# Redesigning a Nanobody Against a Coemansia Thioredoxin Domain

Target, thioredoxin domain-containing protein from Coemansia (possibly one domain of it): MPVTQISDLDELRTAIRSNDRVIVNFGAGCCKNCQIMEPIYDKLSNEYSNIVFISVPIDNDEAVVKKYKIEVIPTFKFFEHSVEAGEVTGAIVCALMKGVKMLTAV

Starting binder, a nanobody, numbered sequentially along the chain shown: QVQLVETGGGSVQAGDSLTLSCAASERTFSSYNIGWYRQVPGKEREPVAALRASNDDTNYADSVEGRFTISRDNAKNTMYLRMSSLKPEDTAVYYCAASPSQFIFGADAYWGQGTQVTVSS

Backbone model:
């Protein structure tokens, strides 16, 4: 499944609440570490059809940054049944893979 | 190796409150991310609450938001789930989890044996 782009906080909260397994990538287009992770994230979204992969540009939305306490980009947050069950701060591929495995282990 | 033991389950009526406890065998429990999930036989597990060790951030499933509270007492190596305004749909076996990693319900997590909560209308 293609990565879903969401920039609106209410739309993001709805997506997290409406889907059993969600990963959210908080980043920015000008961020080099975010650019490094982008092709990996895209590949994972095509491999794991039972997970909704979301990308959120934070350079446009102070409300999202405050709500999710984003201090470092990229930050990946992992939701199972709307519960935040994991987080990866920074461009760490092996940690991203562990989070995907957690969501698929149900 | 960490052993987790849930207690406090039982039968209650709708509207009642109940507090579940999860005692850990290891003193390093305070550095673990912790959570609760529940499961009805034949259905997938449902996470209900999580608490992140690094900042004590809590979060809840929509179905329990405002009714359930996760907490911990590091001196006792125990986590709690206080459940209020209980509904028949909260009937399930409740499991606690503790993880040394950032993935609360992942492969590195320790799990308890479960405790039954039954809510009658």
């Amino acid at each position: 499944m293609p990565v879903t782009q969401i920039s609106d906080l209410d739309e993001l909260r709805t997506a997290i609440r409406s889907n059993d397994r969600v990963i959210v990538n908080f980043g920015a287009g000008c961020c080099k570490n975010c650019q490094i992770m982008e092709p990996i994230y895209d590949k994972l979204s095509n491999e794991y059809s039972n997970i909704v992969f979301i990308s959120v540009p934070i350079d446009n939305d102070e409300a999202v940054v405050k709500k999710y306490k984003i201090e470092v980009i990229p930050t990946f947050k992992f939701f199972e049944h709307s519960v935040e069950a994991g987080e990866v701060t920074g461009a760490i591929v092996c940690a991203l893979m562990k989070g995907v495995k957690m969501l698929t282990a149900v | 190796q960490v052993q987790l033991v849930e207690t406090g389950g039982g039968s209650v009526q709708a509207g009642d409150s109940l507090t579940l406890s999860c005692a850990a065998s290891e003193r390093t429990f305070s550095s673990y991310n912790i959570g609760w999930y529940r499961q009805v036989p034949g259905k997938e597990r449902e996470p209900v609450a999580a608490l992140r060790a690094s900042n004590d951030d809590t979060n809840y499933a929509d179905s329990v938001e405002g009714r359930f509270t996760i907490s911990r007492d590091n001196a006792k190596n125990t986590m709690y789930l206080r459940m209020s305004s209980l509904k028949p749909e909260d009937t399930a076996v409740y499991y606690c989890a503790a993880s040394p990693s950032q993935f609360i319900f992942g492969a590195d997590a320790y799990w308890g044996q479960g405790t039954q909560v039954t809510v009658s209308s």

Every structure, contact and outcome below is a model's prediction; nothing here has been measured in a lab.

## 1. S101D

This step makes one change in CDR3, S101D. Owing to S101D, the complex is predicted to strengthen plainly, and the change joins the baseline. S101 has no lasting contact with the target. D101 forms a salt bridge with the target's K98. The likely reason is charge: an acid faces a lysine that serine could not pair with.

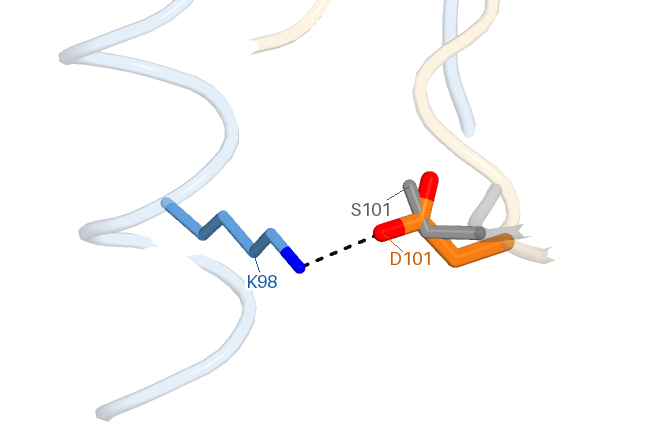
S101D in CDR3, shown with the target's K98; old side chain gray, new one orange, target residues blue. Each close-up shows one of several predicted models, with close polar atoms joined by dashes; the description keeps to bonds found in a majority of the models.

## 2. F103L, G106A

Two CDR3 changes come together, F103L and G106A. Their predicted effect on target engagement is a large reduction relative to the baseline, which stays put. In the baseline, F103 lies against the target's F78, G86, V88, K98, G99 and M102, while G106 only grazes M102. The model finds no reliable placement for the variant, so there are no new contacts to read. Leucine is greasy but lacks phenylalanine's aromatic ring, which may matter here; the pair can't be separated.

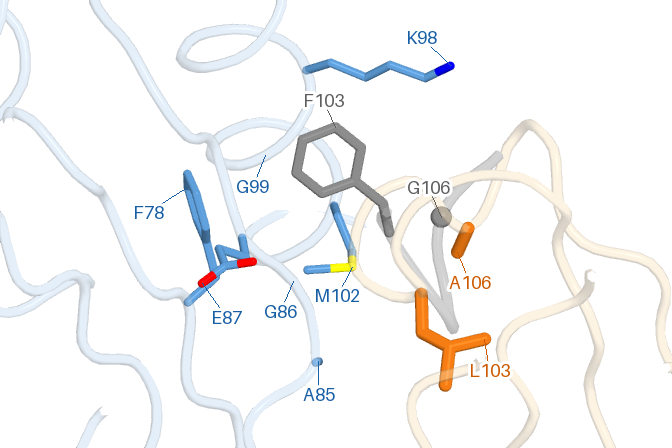
F103L and G106A, laid onto the earlier pose, near the target's F78, A85, G86, E87, K98, G99 and M102.

## 3. F103M, G106L

The same two CDR3 positions change again, to F103M and G106L. With both installed, the binder is expected to prove far inferior, and the baseline holds. Of the many contacts F103 makes, M103 keeps only the one with the target's V88, and L106 touches nothing lasting. Elsewhere, the binder's R45 loses its salt bridge with E80, and Q102 comes away from E87. Methionine's flexible, non-aromatic chain may be a poor stand-in for a ring, though G106L could share the blame.

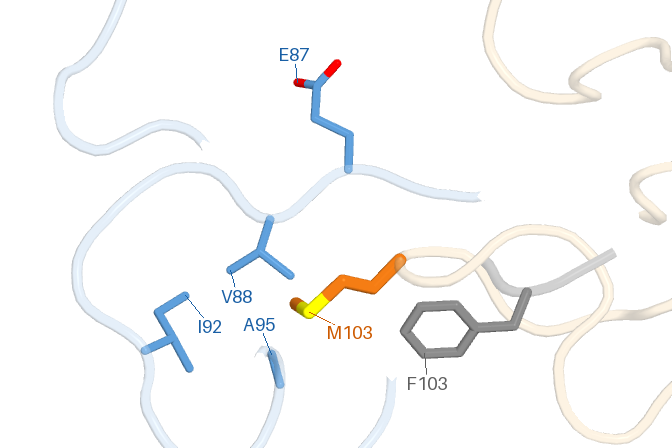
F103M, with the old binder laid onto the new pose, near the target's E87, V88, I92 and A95.

## 4. A50Y, D57E, G106R

Here A50Y and D57E alter CDR2 while G106R alters CDR3. In this variant, the binder's hold on the target is predicted to be far weaker, so none of the three is kept. A50 sits lightly by the target's V83 and E84, D57 forms a salt bridge with K69, and G106 brushes M102. The variant has no dependable pose. D57E preserves the negative charge, so bulk at the other two positions is a natural suspect, but nothing here isolates it.

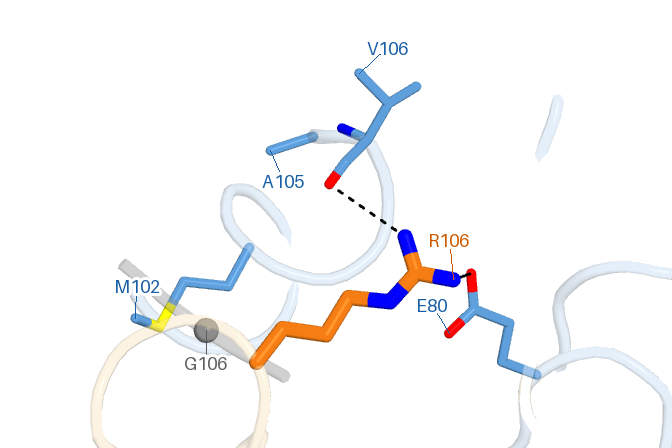
G106R in CDR3, near the target's E80, M102, A105 and V106.

## 5. D101Y, F105L, D108Y

Three CDR3 residues change: D101Y, F105L and D108Y. Owing to this trio, the complex is predicted to weaken greatly, and the baseline is unchanged. Both D101 and D108 form salt bridges with the target's K98, and F105 rests on A85. The new side chains can't be placed with confidence. Tyrosine carries no negative charge to offer K98, so losing two acids at once probably hurts; what F105L adds is unclear.

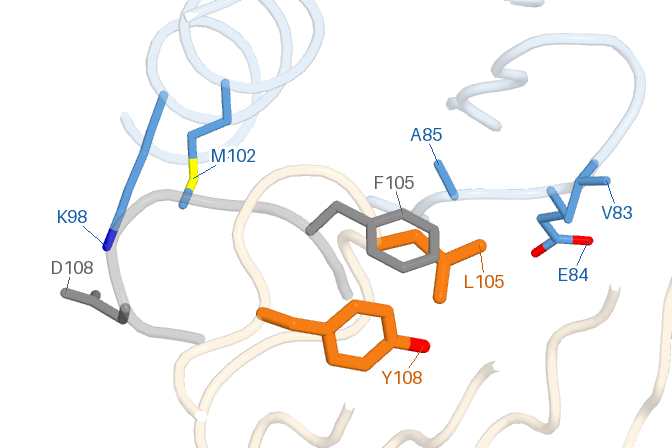
F105L and D108Y, near the target's V83, E84, A85, K98 and M102.

## 6. I104V

One CDR3 residue changes, I104V. The predicted effect of I104V on target engagement is comparable to the baseline, which is left as it was. V104 keeps both of I104's contacts with the target's A85: a hydrogen bond between the two backbones and side-chain packing. The binder's N59 loses its hydrogen bond to the backbone of E84. Valine is only slightly smaller than isoleucine and equally greasy, which probably explains the near tie.

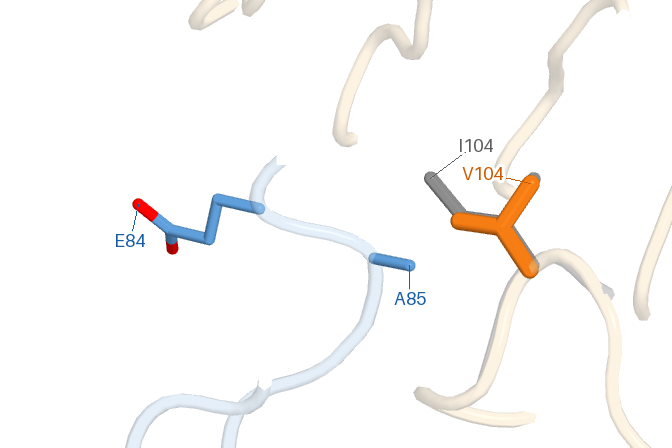
I104V in CDR3, near the target's E84 and A85.

## 7. Q102Y, F103T, F105I

Three CDR3 positions change: Q102Y, F103T and F105I. With them installed, the binder is expected to prove far inferior, and the baseline stands. Q102 lies against the target's E87, F103 covers its broad patch from F78 to M102, and F105 sits on A85. No trustworthy pose emerges for the variant. Threonine is small and partly polar, so it probably can't fill the space of F103's ring, but the other two changes may also contribute.

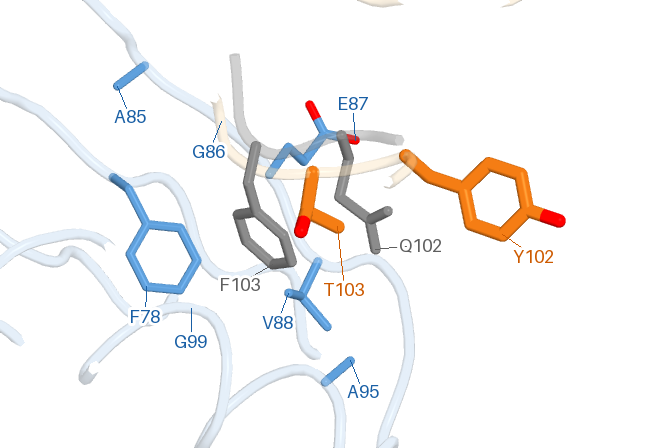
F103T and Q102Y, near the target's F78, A85, G86, E87, V88, A95 and G99.

## 8. F103Y, G106E

CDR3 takes F103Y together with G106E. In this variant, the binder's hold on the target is predicted to be far weaker, and neither change is kept. F103Y retains the aromatic ring and adds a hydroxyl; G106E puts a charged side chain where glycine only skims the target's M102. The model settles on no clear pose. The hydroxyl may sit badly in a largely greasy patch, or the glutamate may be at fault; the contacts don't say which.

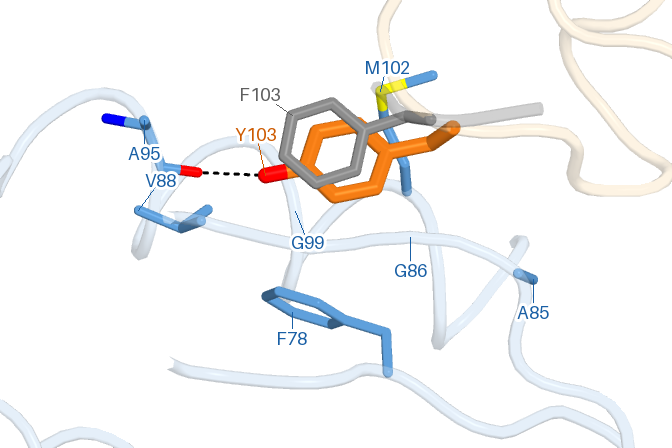
F103Y in CDR3, near the target's F78, A85, G86, V88, A95, G99 and M102.

## 9. F105Q, D108A

Two more CDR3 changes are paired, F105Q and D108A. Owing to them, the complex is predicted to weaken greatly, and the baseline remains. F105's contact with the target's A85 gives way to a hydrogen bond from Q105 to E80. D108's salt bridge with K98 vanishes, since A108 touches nothing lasting. R45 also loses its salt bridge with E80, I104 no longer packs against A85, and D57 ends up near the like-charged E84. Alanine has no charge for K98, a probable part of the loss.

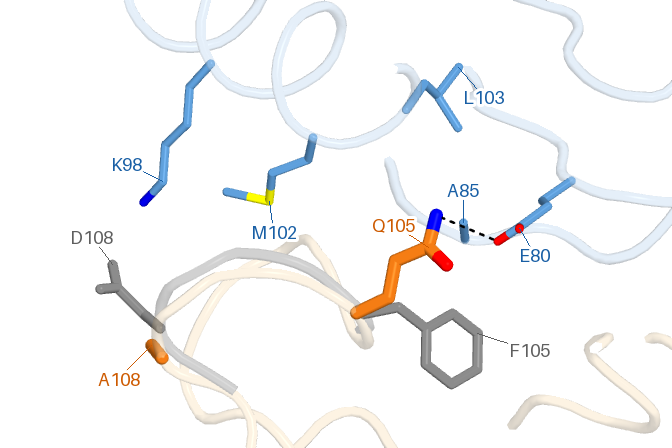
F105Q and D108A, near the target's E80, A85, K98, M102 and L103.

## 10. F103H, F105Y, D108E

CDR3 now carries F103H, F105Y and D108E. Their predicted effect on target engagement is a large reduction relative to the baseline, which is retained. H103 hydrogen-bonds with the target's E87 and touches V88 and A95, but leaves most of F103's patch. Y105 gains a hydrogen bond to E84 and lies along E84, A85 and G86. E108 keeps the salt bridge with K98. I104 shifts from its backbone bond with A85 to G99 and M102. Histidine is more polar than phenylalanine, which may suit this patch poorly despite the new hydrogen bonds.

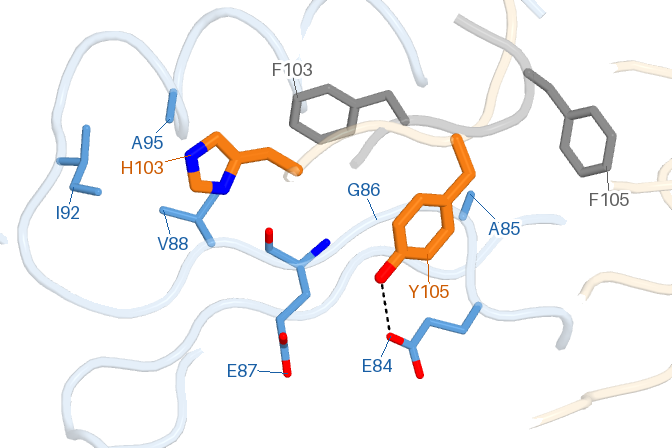
F103H and F105Y, with the old binder laid onto the new pose, near the target's E84, A85, G86, E87, V88, I92 and A95.

## 11. I104V, D108Y

I104V returns in CDR3, now beside D108Y. With both installed, the binder is expected to prove far inferior, and the baseline stays. I104 bonds through its backbone to the target's A85, and D108 pairs with K98. The variant gives no pose worth reading. I104V alone came out about even, so suspicion falls on D108Y, which removes a negative charge facing K98.

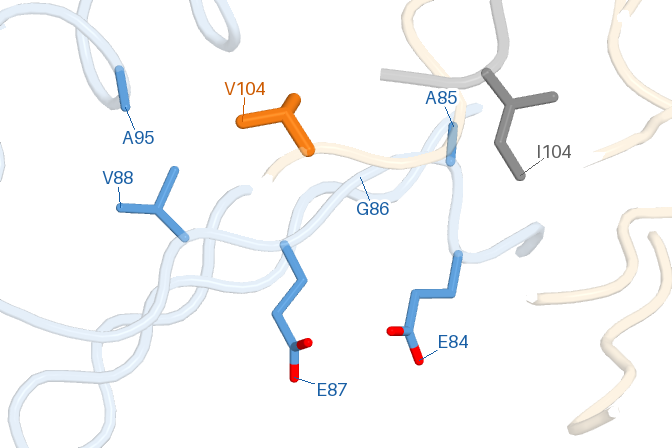
I104V, laid onto the earlier pose, near the target's E84, A85, G86, E87, V88 and A95.

## 12. N59R, F103M, I104L

N59R changes CDR2, while F103M and I104L change CDR3. In this variant, the binder's hold on the target is predicted to be far weaker, and all three are dropped. N59's hydrogen bond to the backbone of the target's E84 becomes a salt bridge between R59 and E84, but R59 also sits near K69 and K77. M103 keeps F78, G86 and G99 only. L104 holds its backbone bond with A85 but loses the packing. Arginine's repulsion from two lysines is one plausible cost among several.

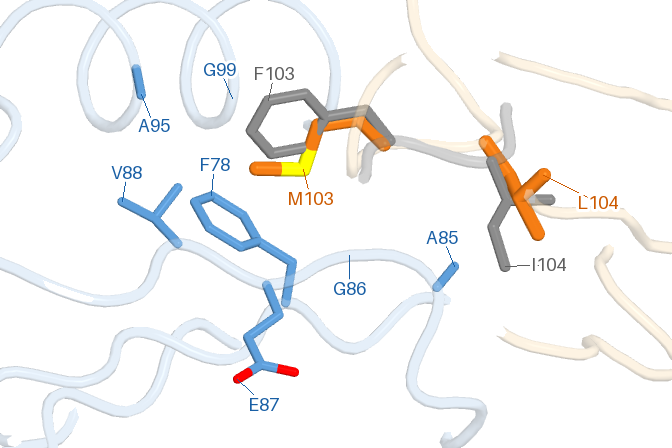
F103M and I104L, near the target's F78, A85, G86, E87, V88, A95 and G99.

## 13. R52F, I104V, F105R

R52F in CDR2 joins I104V and F105R in CDR3. Owing to the three changes, the complex is predicted to strengthen plainly, and all three enter the baseline. R52 forms salt bridges with the target's E84 and E87 but sits near K77; F52 instead lies on E84, A85 and G86. V104 keeps I104's contacts. R105 trades A85 for a salt bridge with E80 and hydrogen bonds to the backbones of M102 and A105. Opposite charge at E80 probably helps, though R52F may matter as much.

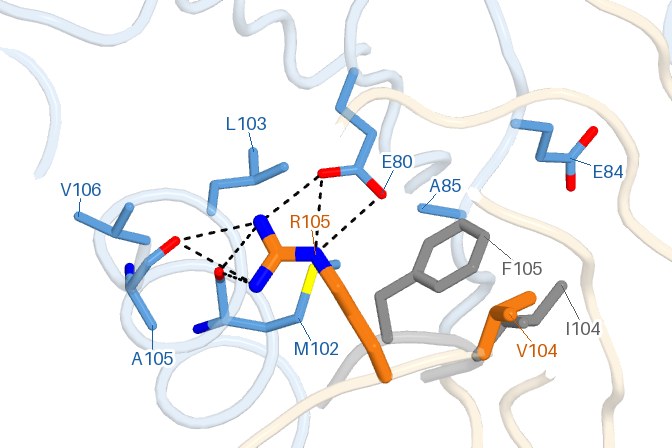
F105R and I104V, near the target's E80, E84, A85, M102, L103, A105 and V106.

## 14. D101P, G106E

Two CDR3 changes are tested on the new baseline, D101P and G106E. Their predicted effect on target engagement is a large reduction relative to that baseline, which is kept. D101 holds a salt bridge with the target's K98, and G106 only skims M102. The variant has no pose the model trusts. Proline has no charge to pair with K98, a likely cost, but G106E is not separated from it.

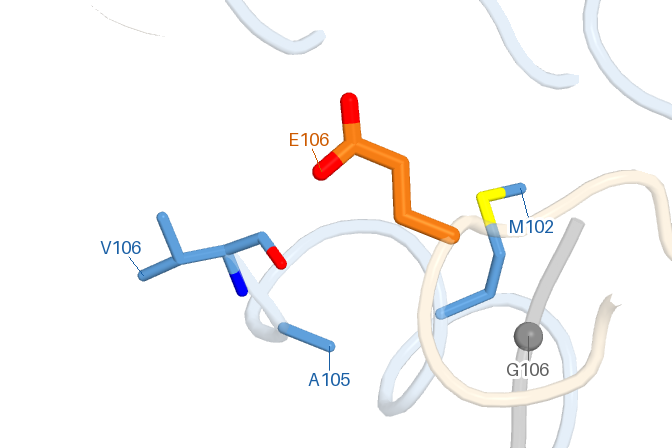
G106E, laid onto the earlier pose, near the target's M102, A105 and V106.

## 15. N59D, R105L

N59D in CDR2 is paired with R105L in CDR3. With both installed, the binder is expected to prove far inferior, and the baseline survives. D59 gains a hydrogen bond to the backbone of the target's E84 and touches V83. L105 gives up R105's salt bridge with E80 and its hydrogen bonds to M102 and A105, keeping only a backbone bond with A85. Leucine has no charge for E80, which may outweigh what D59 gains.

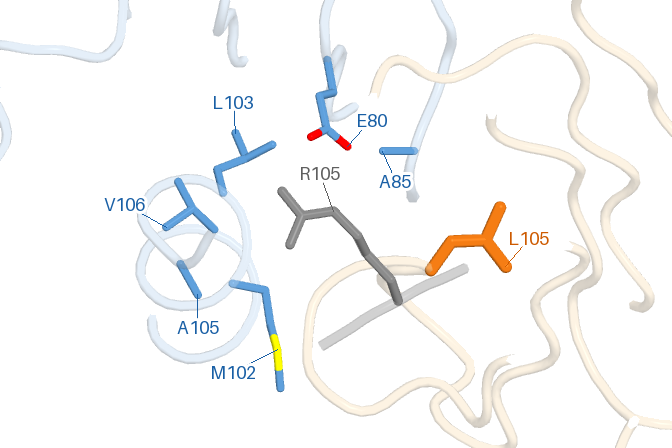
R105L in CDR3, near the target's E80, A85, M102, L103, A105 and V106.

## 16. F103H, R105V, G106V

CDR3 changes at three positions: F103H, R105V and G106V. In this variant, the binder's hold on the target is predicted to be far weaker, and the baseline is untouched. At stake are F103's broad greasy contact, R105's salt bridge with the target's E80, and G106's light touch on M102. No firm pose results. Valine can't replace arginine's charge, one probable loss among three changes.

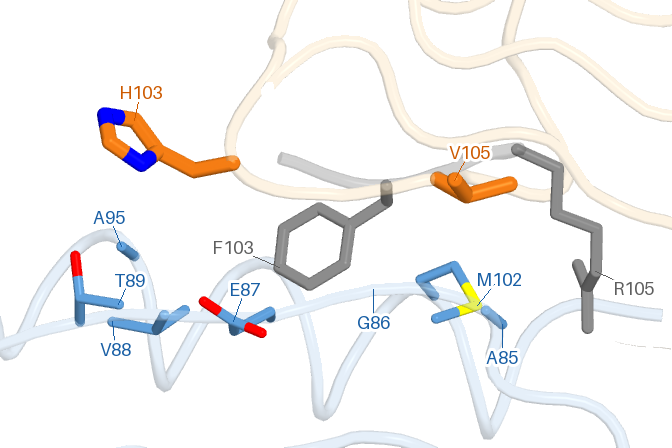
F103H and R105V, laid onto the earlier pose, near the target's A85, G86, E87, V88, T89, A95 and M102.

## 17. F52L, F103L, D108I

F52L changes CDR2, and F103L and D108I change CDR3. Owing to these changes, the complex is predicted to weaken greatly, and the baseline persists. L52 still covers the target's E84, A85 and G86. The binder's L103 reaches F78, G99 and the target's own L103, but misses G86, V88, K98 and M102. I108 loses D108's faint contact with K98. Swapping F103's ring for a smaller side chain may explain much of this, without proof.

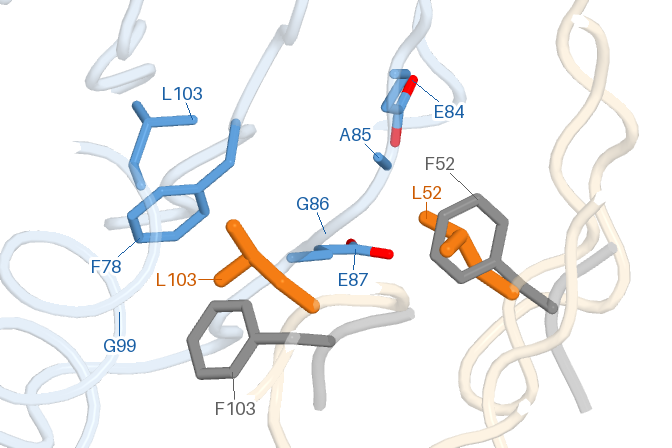
F103L and F52L, near the target's F78, E84, A85, G86, E87, G99 and L103.

## 18. N59S, D108E

N59S in CDR2 is combined with D108E in CDR3. Their predicted effect on target engagement is a plain improvement relative to the baseline, and both are carried forward. S59 still touches the target's E84 and adds a hydrogen bond to its backbone. E108, like D108, stays only lightly in contact with K98. D57 also packs against K69 again. A small, uncharged polar side chain seems to suit the spot beside E84, though D108E shares any credit.

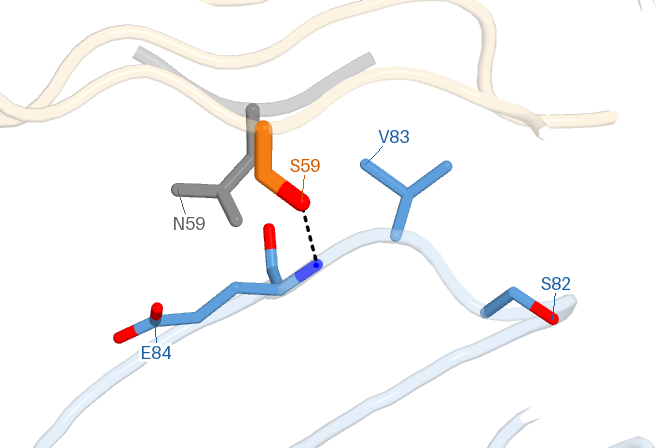
N59S in CDR2, near the target's S82, V83 and E84.

## 19. F52I, F103L

F52I in CDR2 is joined by F103L in CDR3. With both installed, the binder is expected to prove far inferior, and the baseline does not move. I52 touches the target's E84 and E87 but leaves A85 and G86. The binder's L103 keeps F78, G86 and M102 and adds A85 and L103, yet loses V88, K98 and G99. Y37 drops its hydrogen bond to E80. Both changes remove an aromatic ring, a plausible common cause.

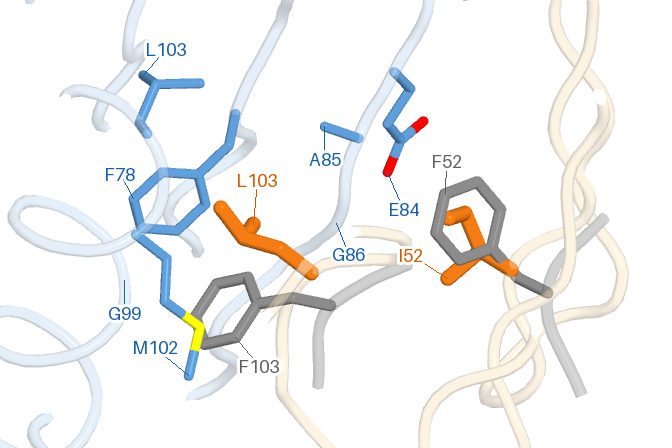
F103L and F52I, near the target's F78, E84, A85, G86, G99, M102 and L103.

## The best design

The best design is the baseline set at step 18, predicted to be far better than the start. It carries R52F, N59S, S101D, I104V, F105R and D108E.

Final binder: QVQLVETGGGSVQAGDSLTLSCAASERTFSSYNIGWYRQVPGKEREPVAALFASNDDTSYADSVEGRFTISRDNAKNTMYLRMSSLKPEDTAVYYCAASPDQFVRGAEAYWGQGTQVTVSS

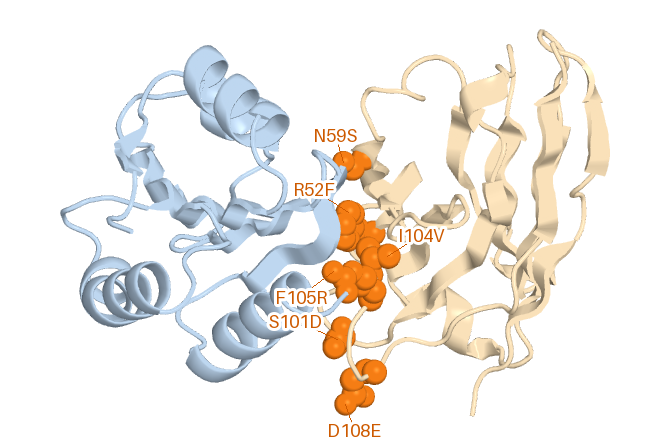
The whole final complex, target pale blue and binder pale orange, with side chains that differ from the start as orange spheres.

## What this target wants from a binder

The predictions favor a phenylalanine at 103, set against the target's F78, G86, V88, K98, G99 and M102. Leucine, methionine, threonine, tyrosine and histidine all fare far worse there, though always alongside other changes.

Around that center, charge should match. An acid at 101 suits K98, the clearest lesson because S101D was tested alone. An acid at 108 also looks wise, aspartate or glutamate, while tyrosine, alanine and isoleucine appear only in losing combinations. Arginine at 105 suits E80; leucine and valine in its place coincide with large losses. D57 facing K69 and D62 facing R17 are worth keeping, though D62 was never varied and D57 only once, in a group.

At 104, valine and isoleucine are about equal, both bonding through the backbone to A85. At 52, phenylalanine over E84, A85 and G86 is favored, with leucine and isoleucine doubtful. At 59, small polar serine beside E84 is the best seen, again in company.

The predictions advise against filling G106: every larger residue tried there came with a large loss, though never alone. They also advise against giving up the ring at 103 or the acids near K98. New contacts alone are no guarantee, since several losing variants gained some.